The target was CTP synthase from Pseudomonadota, the enzyme that converts UTP to CTP, although the sequence used may represent only one domain. The site combined an arginine-rich helical stretch with neighboring strands that expose several hydrophobic side chains, and the binder was an antibody Fv.

Target sequence: MNIQITEWDEVSRILKQNVAIIPLGQEFTARQIIGEPAWAPLQRKTRHDFGRHVRRNLEQYGLVFARMAGRVLVYKKSPA

Starting Fv: VH: EVTLKESGPALVKPTQTLTLTCTFSGFSSDPSVLSFGWIRQPPGKALEWLANIYGDGEKDYNPSLKNRLTISKDTSKNQVVLTMTNMDPVDTATYYCARIYNLRFSVWGQGTMVTVSS VL: DIQMTQSPSSLSASVGDRVTITCLASEDVTGLLAWYQQKPGKAPKLLIYAADKLQSGVPSRFSGSGSGTDYTLTISSLQPEDFATYYCQQSDSLPWTFGGGTKVEIK

In silico complex, binder last:
């Protein structure tokens, strides 16, 4: 196994950490939860692919789909 | 487990407005996150998506039917309501409501058959 | 709109057979694809979501695979209760769309 940490692995870790501390009942995009300091440096392809990954793996991140907002999905923290 | 039951008229005349009610129950967590959709199925044919309503009250409609559909939710009555105007014989179908969970129709009602004929 | 094309439209198989049903999307649906089972006179039942995740309470003989535009539902050992019509559905883009269905008949 390669122990090198990729920008993908780093942003996945940040998303998990930040979901733990966001308030219940509020709506967020994945970008809003990750935050601009971690999101903005990502390559366009990485942002696109990571957004798709989140949509497929909501339970892994403790997220619940709330609604569609155009081409972007809106989430909430899972209540339990 | 969430359960769903559709109710409404079995027979509607052409040009009339159809109103269908989906009564939901059995939720064990915060009902504010509950989202629902309506889907129809003409006899012997495939499923067609009609509309979604989300936990926050936002809505999406099938654009082929956009000006004919209205979806609403009344959490105090545990109801989702679909209204479809200007009914036509081609709208004859079984109509289903379903719970949306994480981008899928996780639980379906039994369906209600609506026939549109003079 | 994303067109969902299922094949075959119908098939007959024996109990114990491995059955494979395919679903082709006209555009990439990013793995946001579900499979439903519908028995005559009944509502659809969710089997598979996110292309390959098994819904709770669904027998493990059902599995899903695929990515992009090409998706597959497999029944590893067909049982008599699996007589039904199967539908794929994408939730990547509005309008959400279903495939035309695959009717599975048991001999």
């Amino acid at each position: 196994m390669n122990i090198q940490i990729t920008e993908w692995d780093e942003v996945s870790r940040i998303l998990k950490q930040n979901v733990a501390i966001i308030p219940l009942g509020q709506e967020f995009t994945a970008r809003q939860i990750i935050g601009e300091p971690a999101w903005a440096p990502l390559q366009r392809k990485t942002r696109h692919d990571f957004g798709r990954h989140v949509r497929r793996n909501l339970e892994q991140y403790g997220l619940v789909f709330a609604r569609m907002a155009g081409r972007v999905l809106v989430y909430k923290k899972s209540p339990a | 487990e969430v359960t769903l039951k559709e109710s409404g008229p079995a027979l509607v005349k052409p040009t009339q407005t159809l109103t269908l009610t989906c009564t939901f129950s059995g939720f064990s967590s915060d009902p504010s996150v509950l989202s629902f959709g309506w889907i129809r199925q003409p006899p012997g044919k495939a499923l067609e998506w009609l509309a979604n309503i989300y936990g926050d009250g936002e809505k999406d409609y099938n654009p082929s039917l956009k000006n004919r559909l209205t979806i609403s939710k009344d959490t105090s009555k545990n109801q989702v309501v679909l209204t479809m105007t200007n009914m036509d014989p081609v709208d004859t179908a079984t109509y289903y409501c379903a719970r949306i969970y994480n981008l899928r129709f996780s639980v379906w009602g039994q369906g209600t058959m609506v026939t549109v004929s003079s | 709109d994303i067109q969902m094309t299922q094949s075959p439209s119908s098939l007959s198989a024996s109990v114990g057979d491995r059955v494979t049903i395919t679903c082709l999307a006209s555009e990439d649906v990013t793995g946001l694809l579900a499979w439903y089972q519908q028995k005559p006179g009944k509502a659809p039942k969710l089997l598979i979501y996110a292309a390959d995740k098994l819904q709770s309470g669904v027998p493990s003989r059902f599995s899903g695979s695929g990515s992009g535009t090409d998706y597959t539902l497999t029944i590893s050992s067909l049982q008599p209760e699996d007589f039904a019509t199967y539908y794929c559905q994408q939730s990547d883009s509005l309008p959400w769309t279903f495939g035309g269905g695959t009717k599975v008949e048991i001999k």

Every structure and binding outcome described here was computed, and none was measured. Heavy- and light-chain residues carry the prefixes H: and L:, while target residues have none. Numbering runs sequentially along each chain rather than following an antibody scheme. Each round was built on and compared with the reference, meaning the best design up to that point.

Round 1 combined H:S35→Y + L:T30→E. The serine, in CDR-H1, had only grazed A66, while the threonine, in CDR-L1, lay against R52. The pair was predicted to be severely damaging, and no reliable complex emerged. A tyrosine may have been too large for the serine's space, but the effects of the mutations could not be separated.

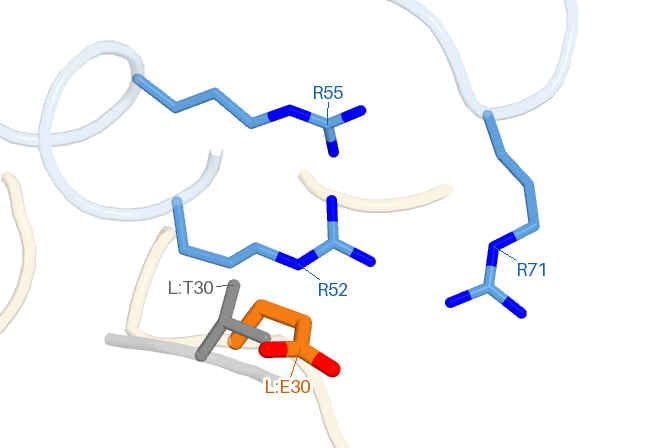
L:T30→E near R52, R55 and R71, with the old side chain in gray, the new one in orange and target residues in blue. In every panel, a dashed line is a polar contact in that particular model; a bond that most other predictions lack is treated as absent in the text.

Round 2 made H:E58→S in CDR-H2, where the glutamate had rested against R67. This variant was predicted to bind better and became the reference. The serine kept only marginal contact with R67, and a backbone hydrogen bond appeared between L:T30 and R56. Since H:D56 already formed a salt bridge with R67, another carboxylate nearby may have cost more in desolvation and repulsion than it returned.

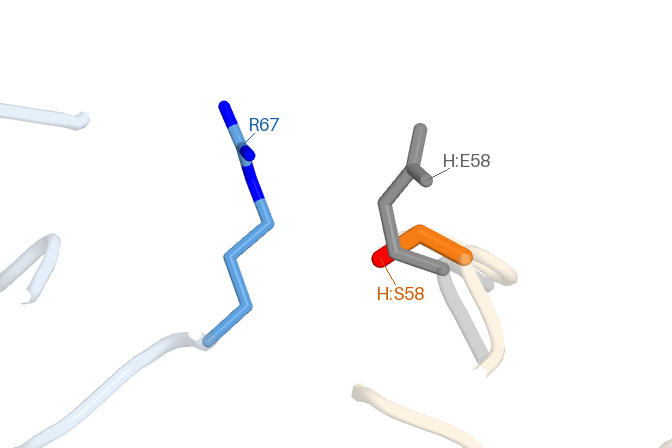
H:E58→S beside target R67.

In round 3, L:D28→W replaced a CDR-L1 aspartate that was salt-bridged to R52. Predicted affinity decreased sharply, and the Fv could not be placed with confidence. Lost charge complementarity with the basic helix, the bulk of the indole, or both could account for this.

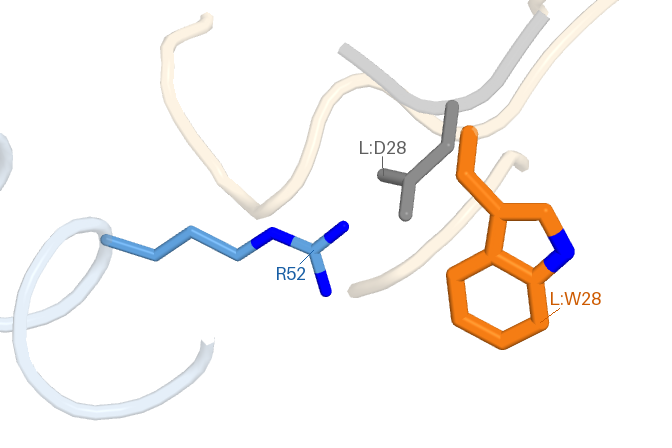
L:D28→W beside target R52.

Round 4 paired L:T30→E + L:W96→R. The threonine contacted R52 and had its backbone hydrogen bond with R56, and the CDR-L3 tryptophan lightly brushed M68. The combination was computed to be highly unfavorable, leaving no trustworthy binding geometry. A tryptophan here often supports heavy–light chain packing, which arginine could disturb, although the glutamate may also have contributed.

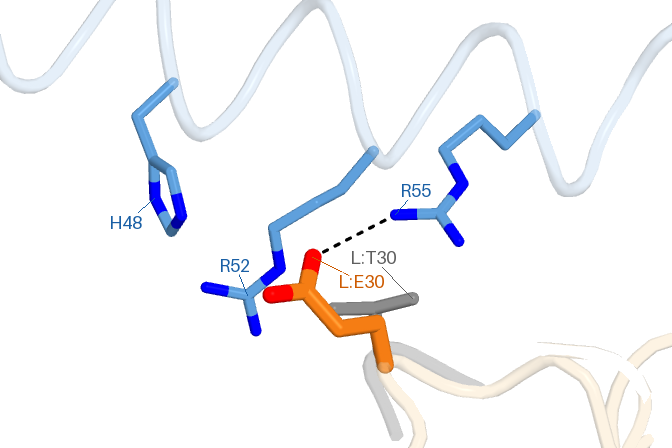
L:T30→E with target H48, R52 and R55.

Round 5 tested L:Y49→R, at a framework tyrosine just within reach of E59. The variant was predicted to bind worse. The arginine did form a salt bridge with E59, but L:A50 lost its packing against R56 and L:K53 its hydrogen bond to N57. The new ion pair apparently did not repay the disturbance to CDR-L2.

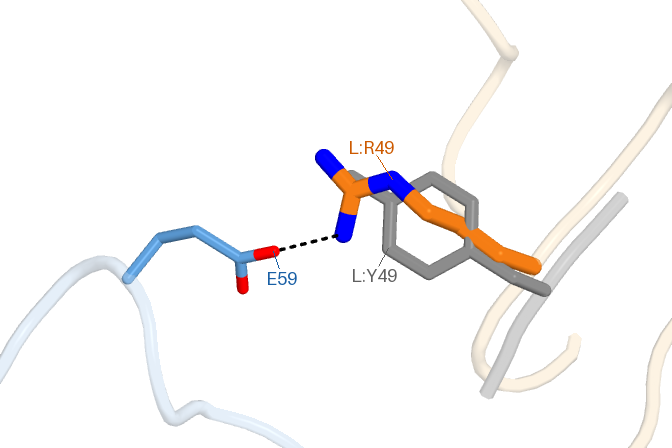
L:Y49→R beside target E59.

Round 6 altered CDR-H3 with H:Y101→F + H:N102→M. The tyrosine lay against V64, while the asparagine touched L58 and hydrogen-bonded to E59 and the F65 backbone. Predicted affinity decreased greatly, with no dependable model of the complex. Methionine cannot reproduce the amide's hydrogen bonds, making it the likelier cause, though loss of the tyrosine hydroxyl was not tested alone.

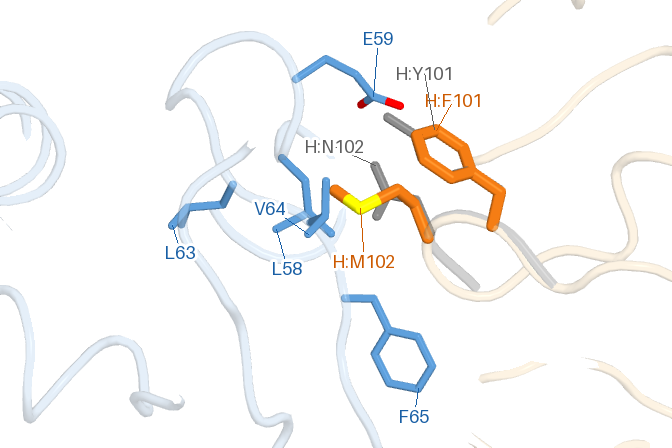
H:Y101→F + H:N102→M superposed on the earlier design's pose, with target L58, E59, V64 and F65.

Round 7 introduced H:L103→A + L:T30→D. The CDR-H3 leucine sat against F65 and L73, and the threonine engaged R52 and R56. Together the mutations were predicted to be very damaging, and the binding mode became uncertain. Alanine probably left the hydrophobic patch poorly covered, but a cost from the aspartate could not be excluded.

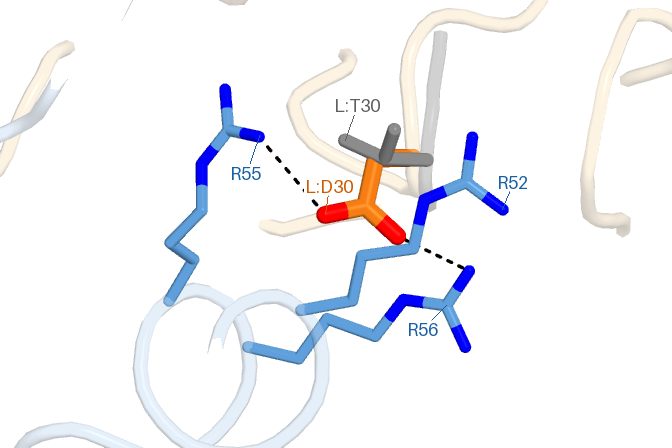
L:T30→D with target R52, R55 and R56.

Round 8 reversed a CDR-L2 charge with L:K53→E, at a lysine that hydrogen-bonded to N57. This was computed to be strongly unfavorable and gave no convincing complex. Although the helix is mostly basic, it also carries E59, so a glutamate may have met local repulsion while giving up the lysine's hydrogen bond.

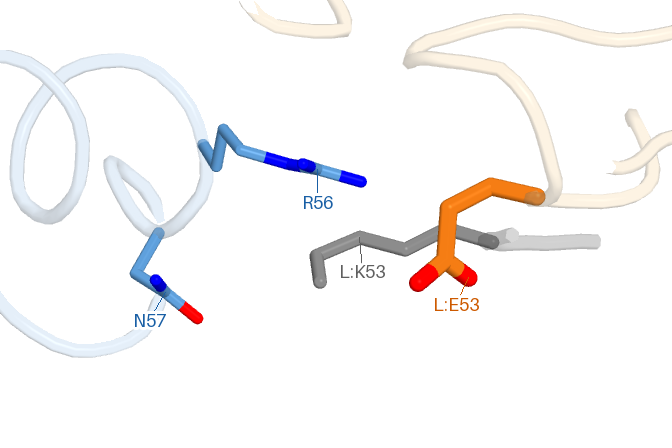
L:K53→E with target R56 and N57.

Round 9 made H:L103→Y, enlarging the side chain that covered F65 and L73. The variant was predicted to bind far worse, and its contacts could not be reliably assigned. Taken with the alanine variant, this suggested a hydrophobic recess fitted to leucine, with little room for a rigid ring and its hydroxyl.

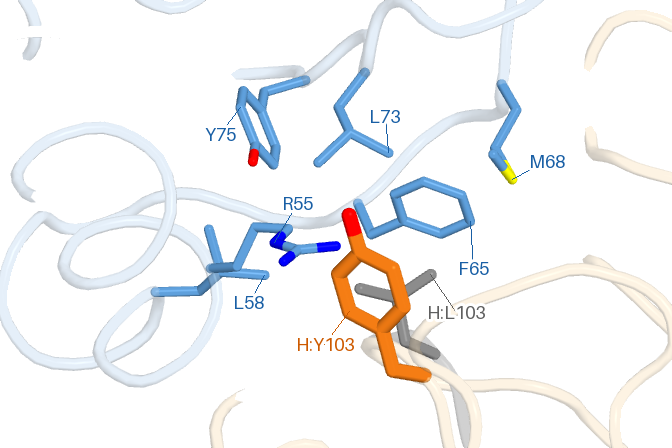
H:L103→Y among target R55, L58, F65, M68, L73 and Y75.

Round 10 tested H:V33→I in CDR-H1, where the valine had no persistent contact with the target. Predicted affinity increased greatly, and the mutation joined H:E58→S in the reference. The isoleucine only skimmed K76. Across the interface, L:D92 switched its salt bridge from R55 to R52, and L:D28 lost its own with R52. These contacts did not readily explain so large a gain, though the added carbon may have helped seat the loop.

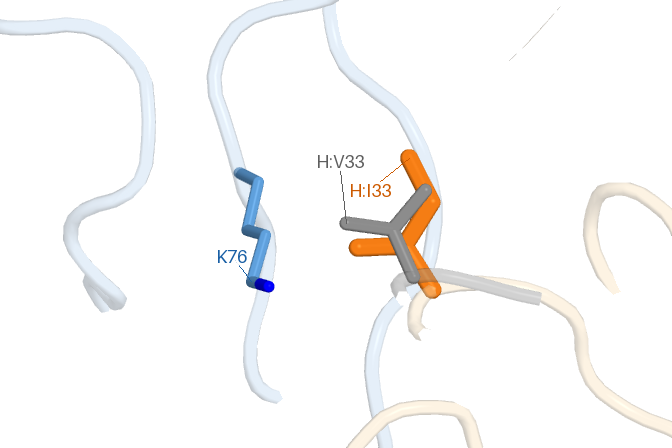
H:V33→I beside target K76.

Round 11 combined H:S35→M + H:N102→R. The serine was at the edge of contact with A66, and the asparagine lay against L58 and V64 while hydrogen-bonding to E59 and the F65 backbone. The pair was computed to be highly unfavorable, with no credible docked arrangement. As in round 6, a long side chain may have been unable to replace a compact, precisely placed amide, but again a second mutation clouded the attribution.

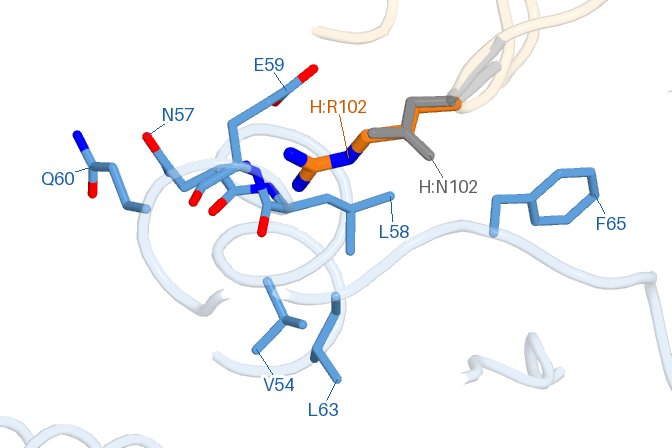
H:N102→R superposed on the earlier design's pose, with target residues including N57, L58, E59 and F65.

Round 12 made L:T30→S + L:L94→F. The threonine now both touched and hydrogen-bonded to R52, besides its backbone bond with R56, and the CDR-L3 leucine rested on M68. The pair was predicted to be advantageous and was carried into the reference. Serine retained the R52 packing and the R56 bond, though not the hydrogen bond to R52, and phenylalanine stayed on M68. Aromatic rings often pack well against methionine, which may explain the gain, but neither mutation was isolated.

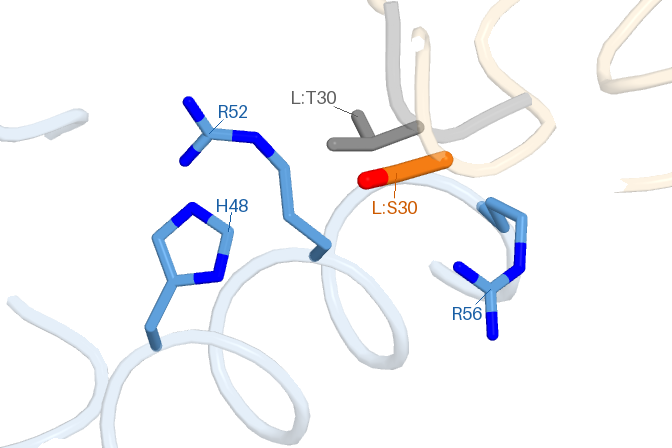
L:T30→S with target H48, R52 and R56.

In round 13, H:S32→R replaced a CDR-H1 serine that hydrogen-bonded to K76. Predicted affinity decreased. The arginine found no stable partner, and both H:I33 and H:N102 lost the packing against V64 that they had in the reference. A long cation near K76 may have pushed this edge of the Fv away from the strands.

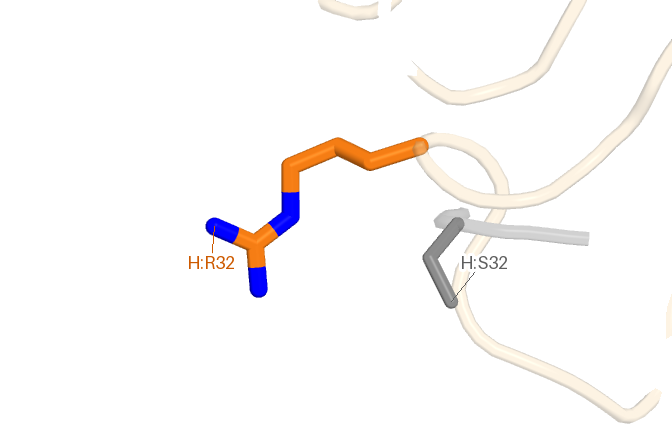
H:S32→R with the old binder superposed on the new pose and no target residue near enough to draw.

Round 14 tested L:A50→W, at the CDR-L2 alanine lying against R56. The mutation was predicted to be severely damaging, and no well-defined complex was obtained. Where a methyl group already reached the target, an indole probably could not fit.

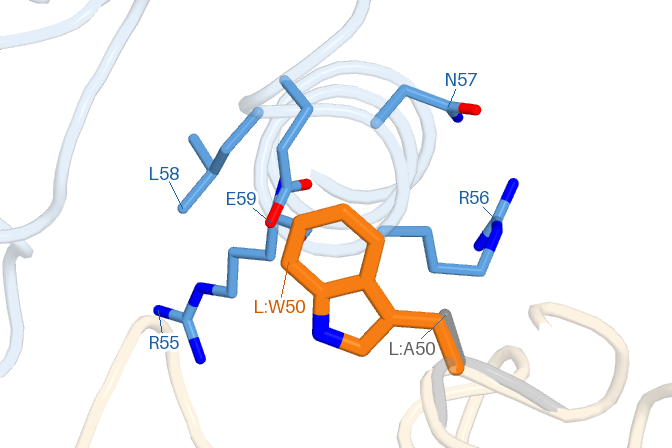
L:A50→W superposed on the earlier design's pose, with target R55 through E59.

Round 15 made H:Y54→D in CDR-H2, where the ring spanned F65, R67 and M68. This was computed to be unfavorable. The aspartate still touched R67 and gained a hydrogen bond to the M68 backbone, but no longer packed against F65 or M68. Broad aromatic coverage seemed to be worth more here than the new polar contact.

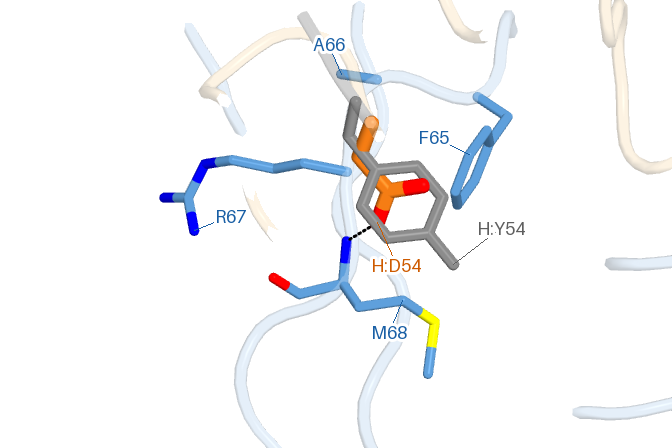
H:Y54→D with target F65, A66, R67 and M68.

Round 16 introduced H:Y101→P at the CDR-H3 tyrosine that leaned on V64. The variant was predicted to bind much worse. Proline made only glancing contact with F65, while H:S32 lost its hydrogen bond to K76 and H:I33 its packing with V64. Removing the ring and constraining the backbone probably unsettled CDR-H1 as well as CDR-H3.

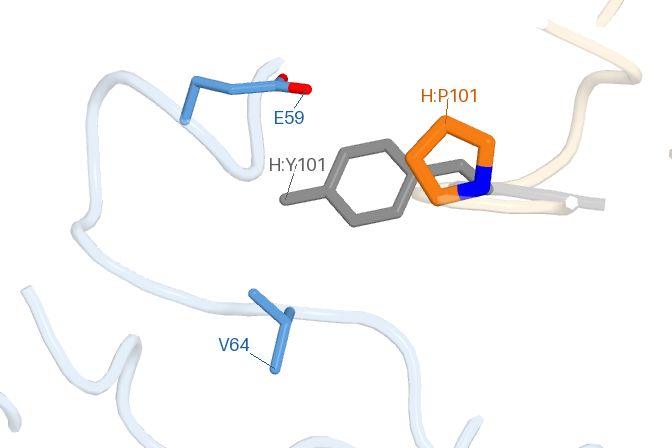
H:Y101→P with target E59 and V64.

Round 17 tested H:R104→M, at the CDR-H3 arginine salt-bridged to E59. Predicted affinity decreased steeply. Methionine made no lasting target contact, and the H:N102–E59 and H:S32–K76 hydrogen bonds disappeared, along with the packing of H:I33 on V64. The salt bridge thus appeared to hold neighboring heavy-chain contacts in register.

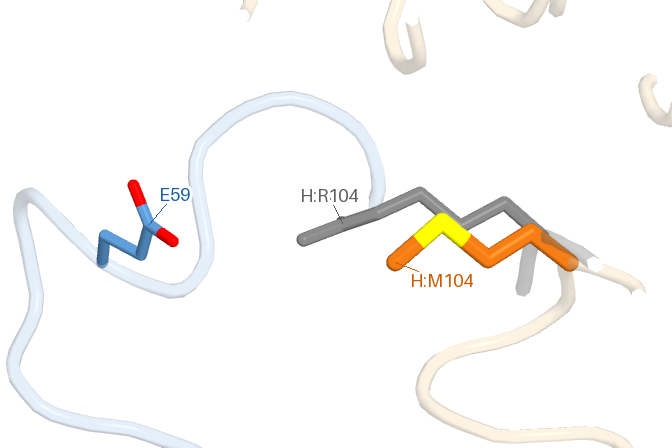
H:R104→M beside target E59.

The best design in the series was the reference from round 12, carrying H:V33→I + H:E58→S + L:T30→S + L:L94→F. It was predicted to bind far better than the starting Fv, and its interface was modelled with confidence.

Final Fv: VH: EVTLKESGPALVKPTQTLTLTCTFSGFSSDPSILSFGWIRQPPGKALEWLANIYGDGSKDYNPSLKNRLTISKDTSKNQVVLTMTNMDPVDTATYYCARIYNLRFSVWGQGTMVTVSS VL: DIQMTQSPSSLSASVGDRVTITCLASEDVSGLLAWYQQKPGKAPKLLIYAADKLQSGVPSRFSGSGSGTDYTLTISSLQPEDFATYYCQQSDSFPWTFGGGTKVEIK

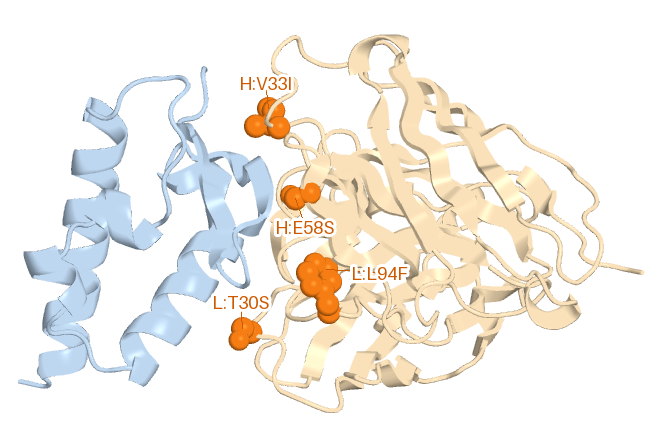
The whole final complex, with the target in pale blue, the binder in pale orange and side chains that differ from the start as orange spheres.

Overall, the predictions favored an interface centered on CDR-H3: a tyrosine at H:101 against V64, a compact amide at H:102 bonding to E59 and the F65 backbone, a leucine at H:103 on F65 and L73, and an arginine at H:104 paired with E59. Along the strands they favored isoleucine at H:33, which in the final model lay on V64 and A66, a small hydrogen-bonding residue at H:32, an aromatic ring at H:54 and serine over glutamate at H:58. H:D30 and H:D56 supplied the modelled salt bridges to K76 and R67.

On the light chain, the predictions favored alanine at L:50, lysine at L:53, tyrosine at L:49 and, as a pair, serine at L:30 with phenylalanine at L:94. L:L32 covered R55 and R56, and L:D92 paired with R52. The computed outcomes argued against extra bulk at L:28, L:50 or H:103, against arginine at H:32, and against trading established packing for a new polar contact. They also gave no support to adding acid simply because the site is basic: every variant that did so was predicted to bind worse, although those at L:30 always carried another mutation.